The target is a GIY-YIG domain-containing protein from Legionellaceae.

Target sequence: MNNKDYWVYILLCENQSYYTGYTDNLERRYRSHLNGTGGCKYTRSFKPLSIAQCWKINNDKLLAMQLEREIKKLSRKQKMAIIAHPENLSIEPQVQPYPPISDLGI

Starting nanobody, numbered sequentially along its chain: QVQLQESGGGLVQAGGSLRLSCAASGSISRFFRMGWYRQAPGKEREFVAAIIRGGITDYRDSVKGRFTISRDNAKNTVYLQMNSLKPEDTAVYYCAAAFLRNLRLSFYWGQGTQVTVSS

Predicted structure:
């Protein structure tokens, strides 16, 4: 039964910049960023080093898209703040910080 | 603080319709989104439908084509029209309003209204 999760994520890239995206399949999308495939223009030029922070959104695509858009507008300093304090964008259980990067199997 | 009050719930036979209303104590235009969530006994609260400031809507897949979210800014009210109701739609339905400011996401929740769909 049709409970589809979404992820909003911030990547730390080679040029020390942060890239923001969202996806319905975090593993596949991150592999695309690593491999430079699937329309990953920015991360083709600046390879991802890690997932700096990630939030899981429970079956709410529009909220994931809105959060991704709002995060993209943030300055570098502001992005660093939400990376350090992911709970500021969390509403249990609708929006949750996703497990440490090591748990993703990537 | 924003107060949200749901109404319009009740008991209905499968295939029937209900219209939920959510009245807000302040202007709803200031929220970047409003929506409906539901929670059945023993389950997590789940997304049903949302409408954002620009009027774009989205729905849980299982309710697409059956449920319609709308809003009336003049009445500070959001509606959920529920058609072709099924027993699995039985839940407490919550109105929610989302506010994002100063890097902090906040949801304001109503008290909930019971919807029961009998077979």
């Amino acid at each position: 039964m049709n409970n589809k999760d979404y992820w909003v994520y911030i990547l730390l890239c080679e040029n020390q910049s942060y890239y923001t995206g969202y996806t319905d399949n975090l593993e596949r999308r991150y592999r695309s960023h690593l491999n430079g495939t699937g329309g990953c223009k920015y991360t083709r030029s600046f390879k991802p080093l890690s997932i700096a922070q990630c939030w899981k959104i429970n079956n709410d695509k529009l909220l994931a898209m809105q959060l991704e858009r709002e995060i993209k507008k943030l300055s570098r300093k502001q992005k660093m703040a939400i990376i350090a304090h992911p709970e500021n964008l969390s509403i249990e259980p609708q929006v949750q910080p996703y497990p440490p990067i090591s748990d993703l199997g990537i | 603080q924003v107060q949200l009050q749901e109404s319009g719930g009740g008991l209905v036979q499968a295939g029937g319709s209900l219209r939920l209303s959510c009245a807000a104590s302040g202007s709803i235009s200031r929220f970047f989104r409003m929506g409906w969530y539901r929670q059945a006994p023993g389950k997590e609260r789940e997304f049903v439908a949302a409408i954002i400031r620009g009027g774009i809507t989205d729905y849980r897949d299982s309710v697409k084509g059956r449920f319609t979210i709308s809003r009336d800014n003049a009445k500070n009210t959001v509606y959920l029209q529920m058609n072709s109701l099924k027993p699995e739609d039985t839940a407490v339905y919550y109105c929610a309003a989302a506010f994002l400011r100063n890097l902090r996401l906040s949801f304001y929740w109503g008290q909930g209204t019971q919807v029961t769909v009998s077979s």

All structures and binding outcomes here are computed predictions, and none has been measured in an experiment.

## Mutant 1: F107M

The starting nanobody is the first reference, the design a mutant has to beat. Its CDR3 residue Phe107 rests against target Ile91. What does the substitution F107M do?

The mutant is predicted to bind better and becomes the reference. Met107 keeps the contact with Ile91, while binder Phe32 gains target Glu70 and loses target Leu63. A flexible nonpolar chain may settle here more easily than a rigid ring.

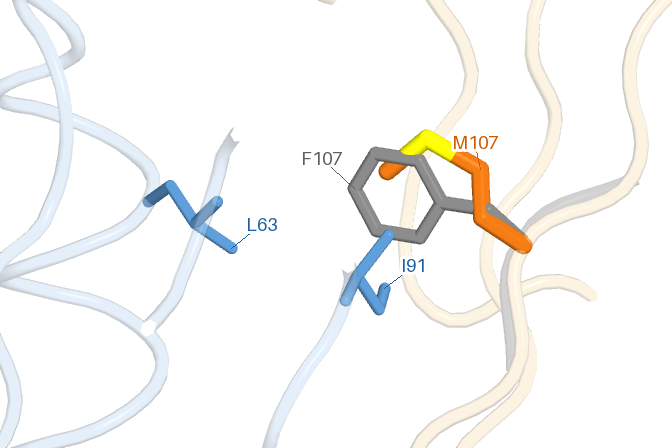
F107M beside target Leu63 and Ile91, with the old side chain in gray, the new one in orange and target residues in blue. Each close-up shows one of several predicted models, with close polar atoms joined by dashes; the description keeps to bonds found in a majority of the models.

## Mutant 2: M107R

Binder Met107 now lies against target Ile91. How does M107R, which brings a positive charge, compare?

It is far inferior by the score, so Met107 stays. The nanobody can no longer be placed reliably on the target. Arginine is flexible too, but its charged tip is probably costly to shield from water beside a hydrophobic residue.

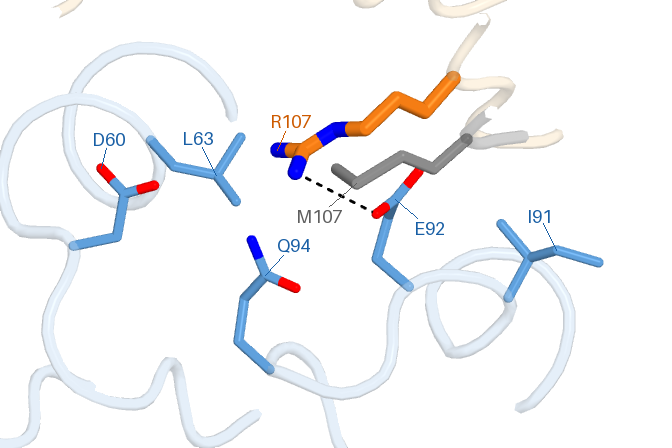
M107R with target Asp60, Leu63, Ile91, Glu92 and Gln94.

## Mutant 3: L103F

In the binder's CDR3, Leu103 nestles among target Leu74, Gln78 and Ile82. What happens when L103F puts an aromatic ring there?

The modelled interaction gets weaker, and Leu103 is kept. Phe103 touches the same target residues, so the contacts alone do not explain the loss. Perhaps the flat ring matches this surface less closely than leucine does.

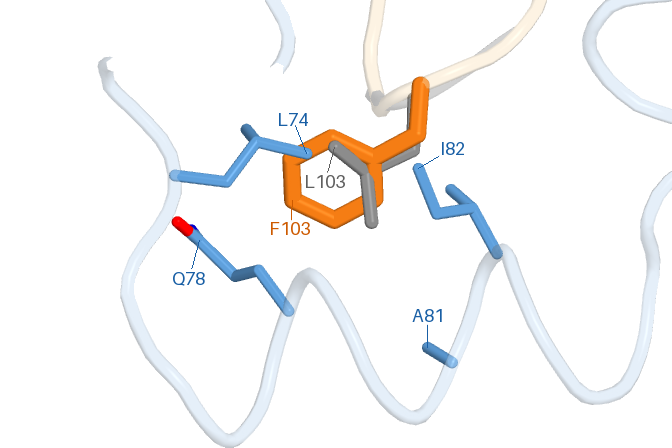
L103F among target Leu74, Gln78, Ala81 and Ile82.

## Mutant 4: I52L and L100R

Binder Ile52, in CDR2, leans on Leu62 and Gln66 of a target helix, and binder Leu100, in CDR3, meets target Glu70. What is the effect of I52L together with L100R?

The pair is predicted to destabilize the complex greatly, and neither substitution is retained. No dependable binding arrangement emerges. Arginine near Glu70 might suggest a salt bridge, but a nearby opposite charge does not guarantee one. Lost nonpolar packing at 100, altered branching at 52, or both could be responsible.

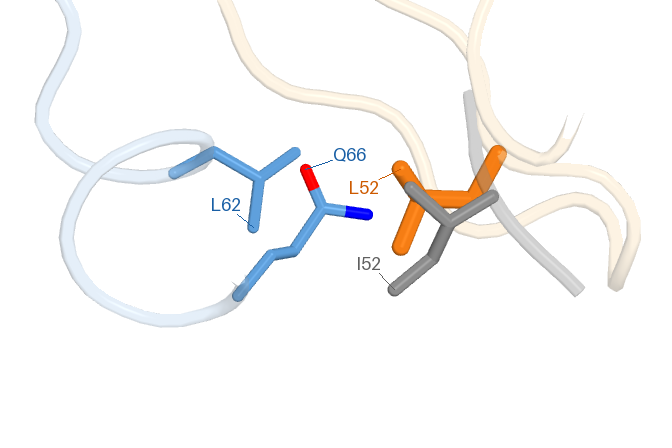
I52L next to target Leu62 and Gln66.

## Mutant 5: M107Y

The reference contacts target Ile91 through Met107. How does it respond to M107Y, which introduces a ring bearing a hydroxyl?

This mutant is predicted to bind worse, leaving the reference as it is. Tyr107 still reaches Ile91. Since phenylalanine also trails methionine, the likely issue is how well a stiff ring fits this spot.

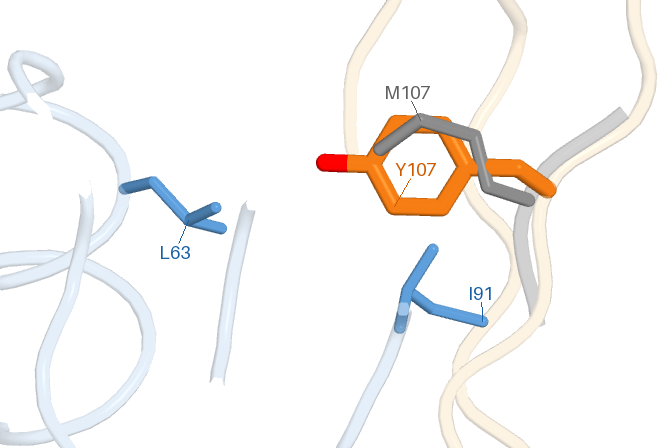
M107Y alongside target Leu63 and Ile91.

## Mutant 6: L105W

Leu105, in the binder's CDR3, sits against target Leu89 and Ile91, and its backbone hydrogen-bonds to the backbone of target Asn88. What follows from enlarging it with L105W?

The substitution is computed to be highly unfavorable and is dropped. The position of the nanobody becomes uncertain. Tryptophan is plausibly too bulky for a place where a backbone hydrogen bond holds the two chains close together.

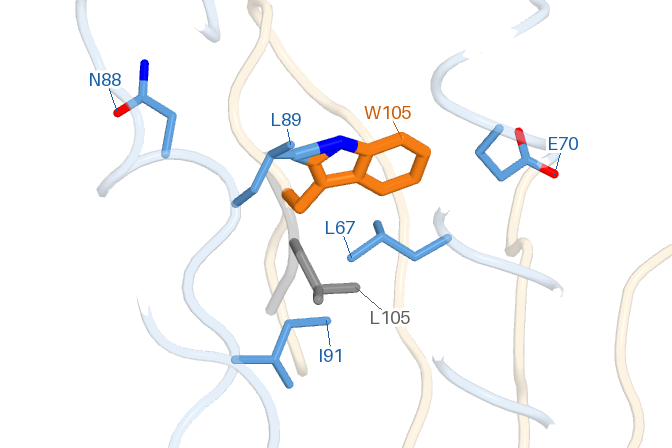
L105W with target Leu67, Glu70, Asn88, Leu89 and Ile91.

## Mutant 7: L105R

L105R gives the same binder position a long, charged side chain. How does that compare with leucine against target Leu89 and Ile91?

Predicted binding is much worse, and Leu105 remains. There is no trustworthy model of the complex from which to read new contacts. A reasonable inference is that these nonpolar target residues cannot replace the water that arginine would have to shed.

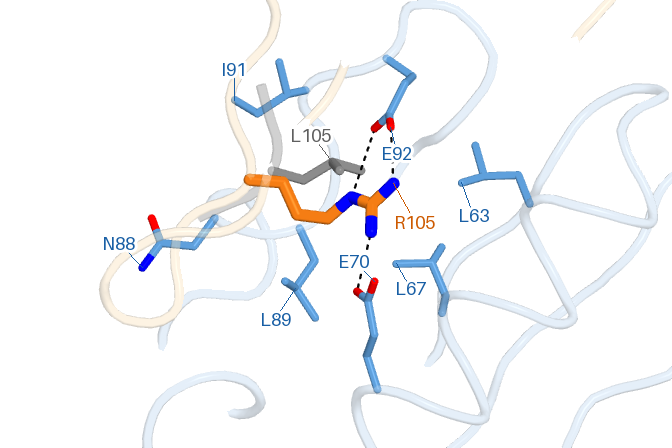
L105R amid target residues including Leu67, Asn88, Leu89 and Ile91.

## Mutant 8: L100T

Binder Leu100 is nonpolar, yet it lies against the acidic target Glu70. What does L100T, a move to a smaller and more polar residue, change?

The modelled interaction becomes far weaker, so the reference keeps Leu100. No well-defined docking is found. Leucine may be covering the methylene groups of Glu70, which threonine could be too short to reach: even a charged residue offers some nonpolar surface.

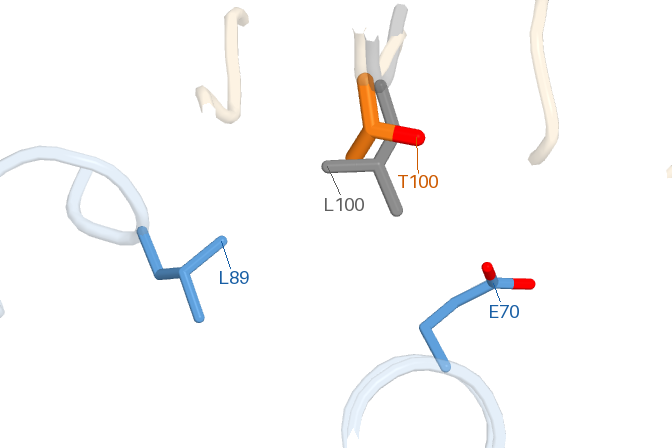
L100T near target Glu70 and Leu89.

## Mutant 9: M107I

M107I exchanges the binder's methionine, next to target Ile91, for another hydrophobic residue of similar size. Where does this mutant rank?

By the score it is greatly inferior, and Met107 stays. The prediction does not settle on a convincing complex. Isoleucine branches close to the backbone, so it probably cannot extend and bend as methionine does. Taken together, the variants at 107 suggest a preference for an uncharged, unbranched chain.

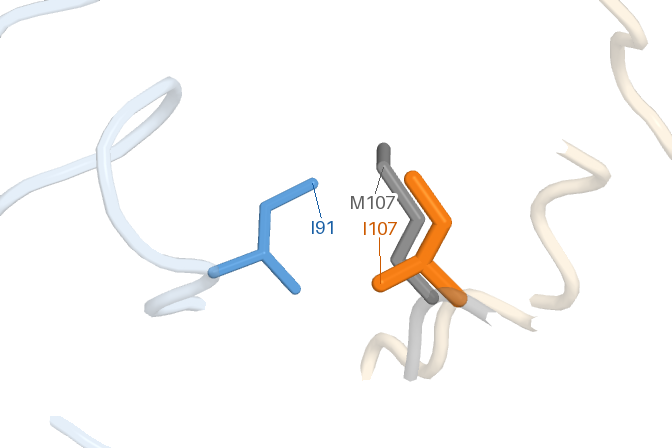
M107I beside target Ile91.

## Mutant 10: L103F and R104S

Binder Leu103 contacts target Leu74, Gln78 and Ile82, while the next binder residue, Arg104, hydrogen-bonds to target Asn88. What comes of combining L103F with R104S?

Together they are computed to be strongly unfavorable, and both are discarded. The binding mode is left unresolved. L103F alone costs less, which suggests that R104S adds to the damage, perhaps because serine is too short to keep the bond to Asn88.

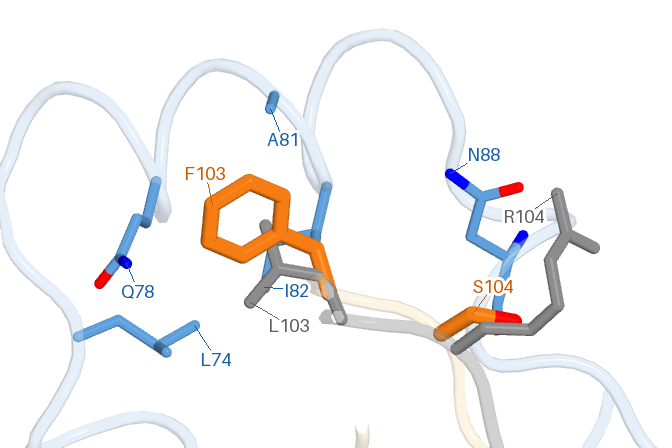
L103F and R104S with target Leu74, Gln78, Ala81, Ile82 and Asn88.

## Mutant 11: L103T and L105K

The binder's Leu103 covers target Leu74, Gln78 and Ile82, and its Leu105 covers target Leu89 and Ile91. How does the complex fare with the polar substitutions L103T and L105K?

A large destabilization is predicted, so both leucines remain. The nanobody has no reliable placement. Removing hydrophobic cover from a mostly nonpolar surface is the likely cause, although the share of each substitution cannot be separated.

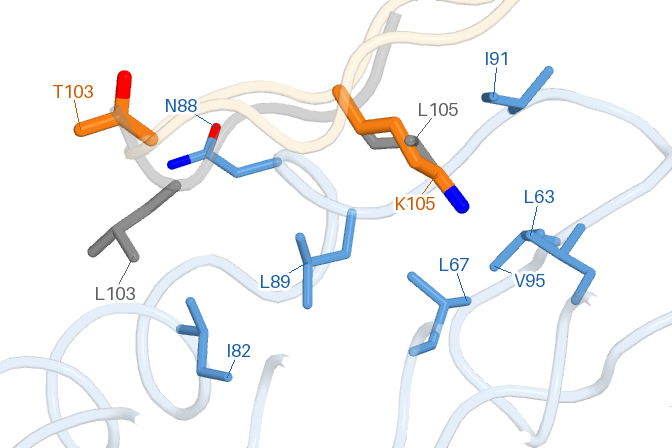
L103T and L105K laid onto the reference's pose, with target residues including Leu67, Ile82, Leu89 and Ile91.

## Mutant 12: L100F

Binder Leu100 has target Glu70 as its packing partner. What happens when L100F puts an aromatic ring there?

The modelled interaction gets stronger, and this mutant, carrying F107M and L100F, is the new reference. Phe100 stays against Glu70 and also reaches target Leu89. The larger nonpolar face probably spans a gap between them, in keeping with the poor result for the small threonine.

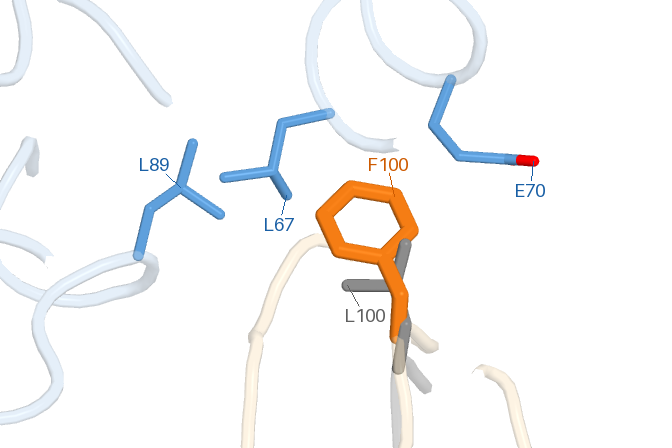
L100F with target Leu67, Glu70 and Leu89.

## Mutant 13: I52S and F100L

Binder Ile52 touches target Leu62 and Gln66, and binder Phe100 touches target Glu70 and Leu89. What results from I52S combined with F100L, a return to leucine?

The mutant is predicted to bind much worse and is set aside. Ser52 keeps Gln66 but loses Leu62, and Leu100 only grazes Glu70 and Leu89. Elsewhere, binder Phe32 leaves target Leu67, binder Asp58 loses its hydrogen bond to the backbone of target Leu62, and binder Arg53 comes near the similarly charged target Lys73. Undoing L100F probably explains part of the loss, and thinner packing at 52 may add to it.

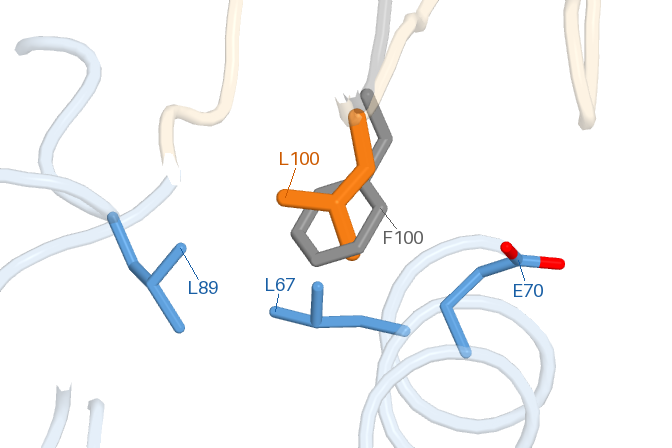
F100L beside target Leu67, Glu70 and Leu89.

## Mutant 14: D58Y

Asp58, in the binder's CDR2, rests on target Leu62 and hydrogen-bonds to its backbone, while lying close to the negative charge of target Asp60. What does D58Y do to this balance?

It is predicted to destabilize the complex severely, so Asp58 stays. Tyr58 lies against target Lys61 and Leu62 without the backbone bond, and binder Ile52 loses Leu62. Hydrogen bonds appear from binder Tyr37 to target Asp60 and from binder Glu44 to target Asn3. Apparently these gains and the relief of repulsion do not make up for the aspartate's fit.

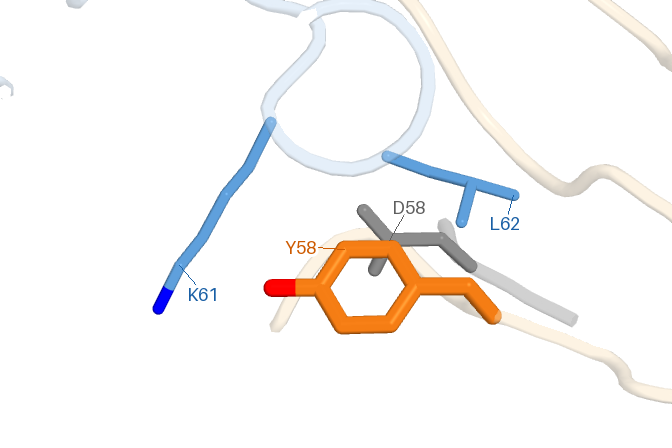
D58Y against target Lys61 and Leu62.

## Mutant 15: D58I

D58I replaces the same binder aspartate, bonded to the backbone of target Leu62, with a compact hydrophobic residue. How does this version compare?

It is far inferior to the reference by the score and is not carried forward. Ile58 still touches Leu62, but its side chain cannot accept a hydrogen bond. Nonpolar contact seems a poor exchange for that polar link.

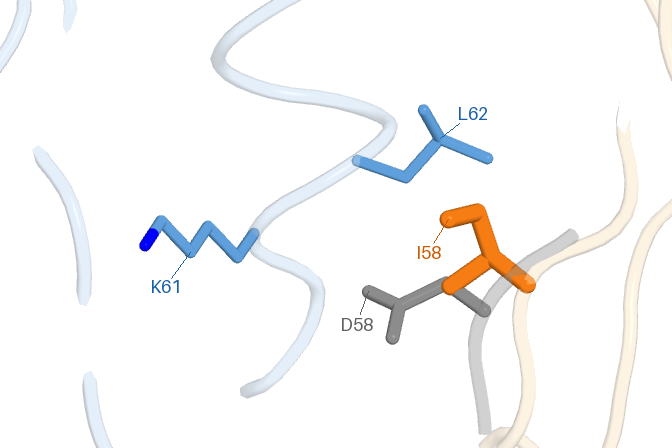
D58I next to target Lys61 and Leu62.

## Mutant 16: L105Y

In the current reference, binder Leu105 fits among target Leu67, Leu89 and Ile91 and shares a backbone hydrogen bond with target Asn88. What is the effect of L105Y?

The modelled interaction weakens sharply, and Leu105 is retained. Tyr105 preserves the backbone bond and the contacts with Leu89 and Ile91, but meets target Leu63 in place of Leu67. Binder Phe32 also loses Leu67. Along with tryptophan and arginine, this points to a nonpolar pocket sized for leucine.

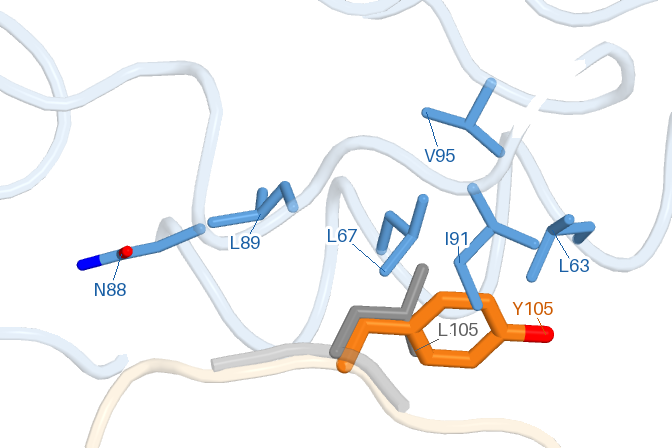
L105Y among target Leu63, Leu67, Asn88, Leu89, Ile91 and Val95.

## Mutant 17: D58F

Binder Asp58 still links to the backbone of target Leu62, near target Asp60. What happens with D58F, which offers a ring without a hydroxyl?

The substitution is computed to be very unfavorable, and the reference is unchanged. Like tyrosine, Phe58 contacts target Lys61 and Leu62 and forms no backbone bond. All three replacements are larger and less polar than aspartate, so crowding, the missing bond, or both may be at work.

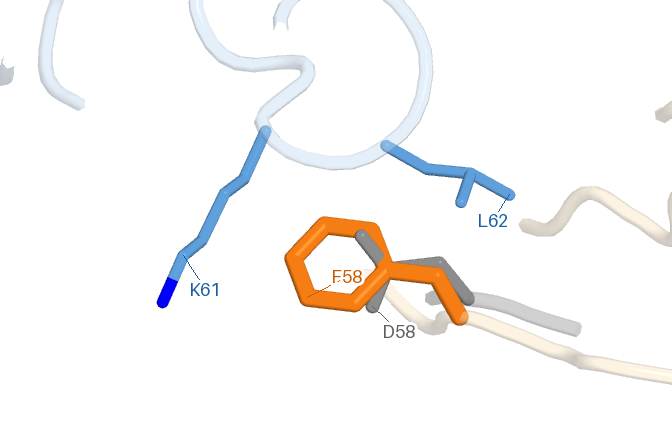
D58F alongside target Lys61 and Leu62.

## Mutant 18: R33Y and I52A

Arg33, in the binder's CDR1, forms a salt bridge with target Asp60, lies against target Leu63 and Gln66, and hydrogen-bonds to Gln66. Binder Ile52 touches target Leu62 and Gln66. What do R33Y and I52A do together?

The pair is predicted to stabilize the complex, and both substitutions enter the reference. Tyr33 hydrogen-bonds to Asp60 and rests against it and Leu63, while Ala52 still reaches Leu62 and Gln66. Binder Tyr37 gains a hydrogen bond to Asp60, and binder Arg53 approaches the positive target Lys73. Binder Phe32 trades target Leu67 for Leu63 and loses its backbone hydrogen bond to Gln66. Binder Asp58 gives up its bond to the Leu62 backbone, so that link is evidently not essential in every setting.

The smaller residue at 52 may make room for the ring at 33, but neither substitution is tested alone, so the credit belongs to the pair.

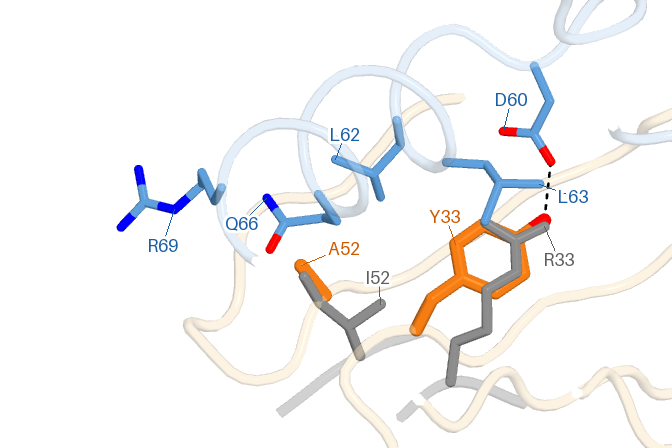
R33Y and I52A with target Asp60, Leu62, Leu63, Gln66 and Arg69.

## What the predictions favor

The best design is mutant 18, which carries R33Y, I52A, L100F and F107M. It is predicted to bind far better than the starting nanobody, and its interface is modelled with confidence.

Final sequence: QVQLQESGGGLVQAGGSLRLSCAASGSISRFFYMGWYRQAPGKEREFVAAIARGGITDYRDSVKGRFTISRDNAKNTVYLQMNSLKPEDTAVYYCAAAFFRNLRLSMYWGQGTQVTVSS

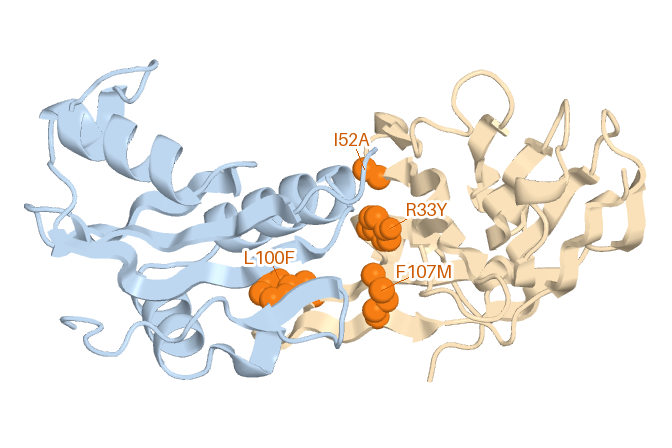
The whole final complex, with the target in pale blue, the binder in pale orange and the side chains that differ from the start as orange spheres.

The predictions favor a hydrophobic CDR3 with closely matched shapes. Binder position 100 does best with phenylalanine, which spans target Glu70, Leu74 and Leu89. Leucine is preferred at 103, against target Leu74, Gln78 and Ile82, and at 105, against target Leu67, Leu89, Ile91 and Val95. Flexible methionine suits 107, beside target Leu63 and Ile91. Binder Arg104 and the backbone of Leu105 tie this loop to target Asn88 through hydrogen bonds.

Around target Asp60, the favored design offers hydrogen bonds from its Tyr33 and Tyr37 and packing from its Phe47, with Tyr33 supported only in combination with the small Ala52. Binder Phe32, Ala52 and Ile56 line the target's helical surface from Leu62 to Glu70, and binder Tyr37 and Trp109 meet target Gln94.

The predictions argue against charged or aromatic residues at binder positions 105 and 107, isoleucine at 107, phenylalanine at 103, a small polar residue at 100, and bulky hydrophobic replacements for Asp58. Shortening binder Arg104 also appears costly. Across this interface, hydrophobicity is predicted to help only when the side chain's size and shape suit the site.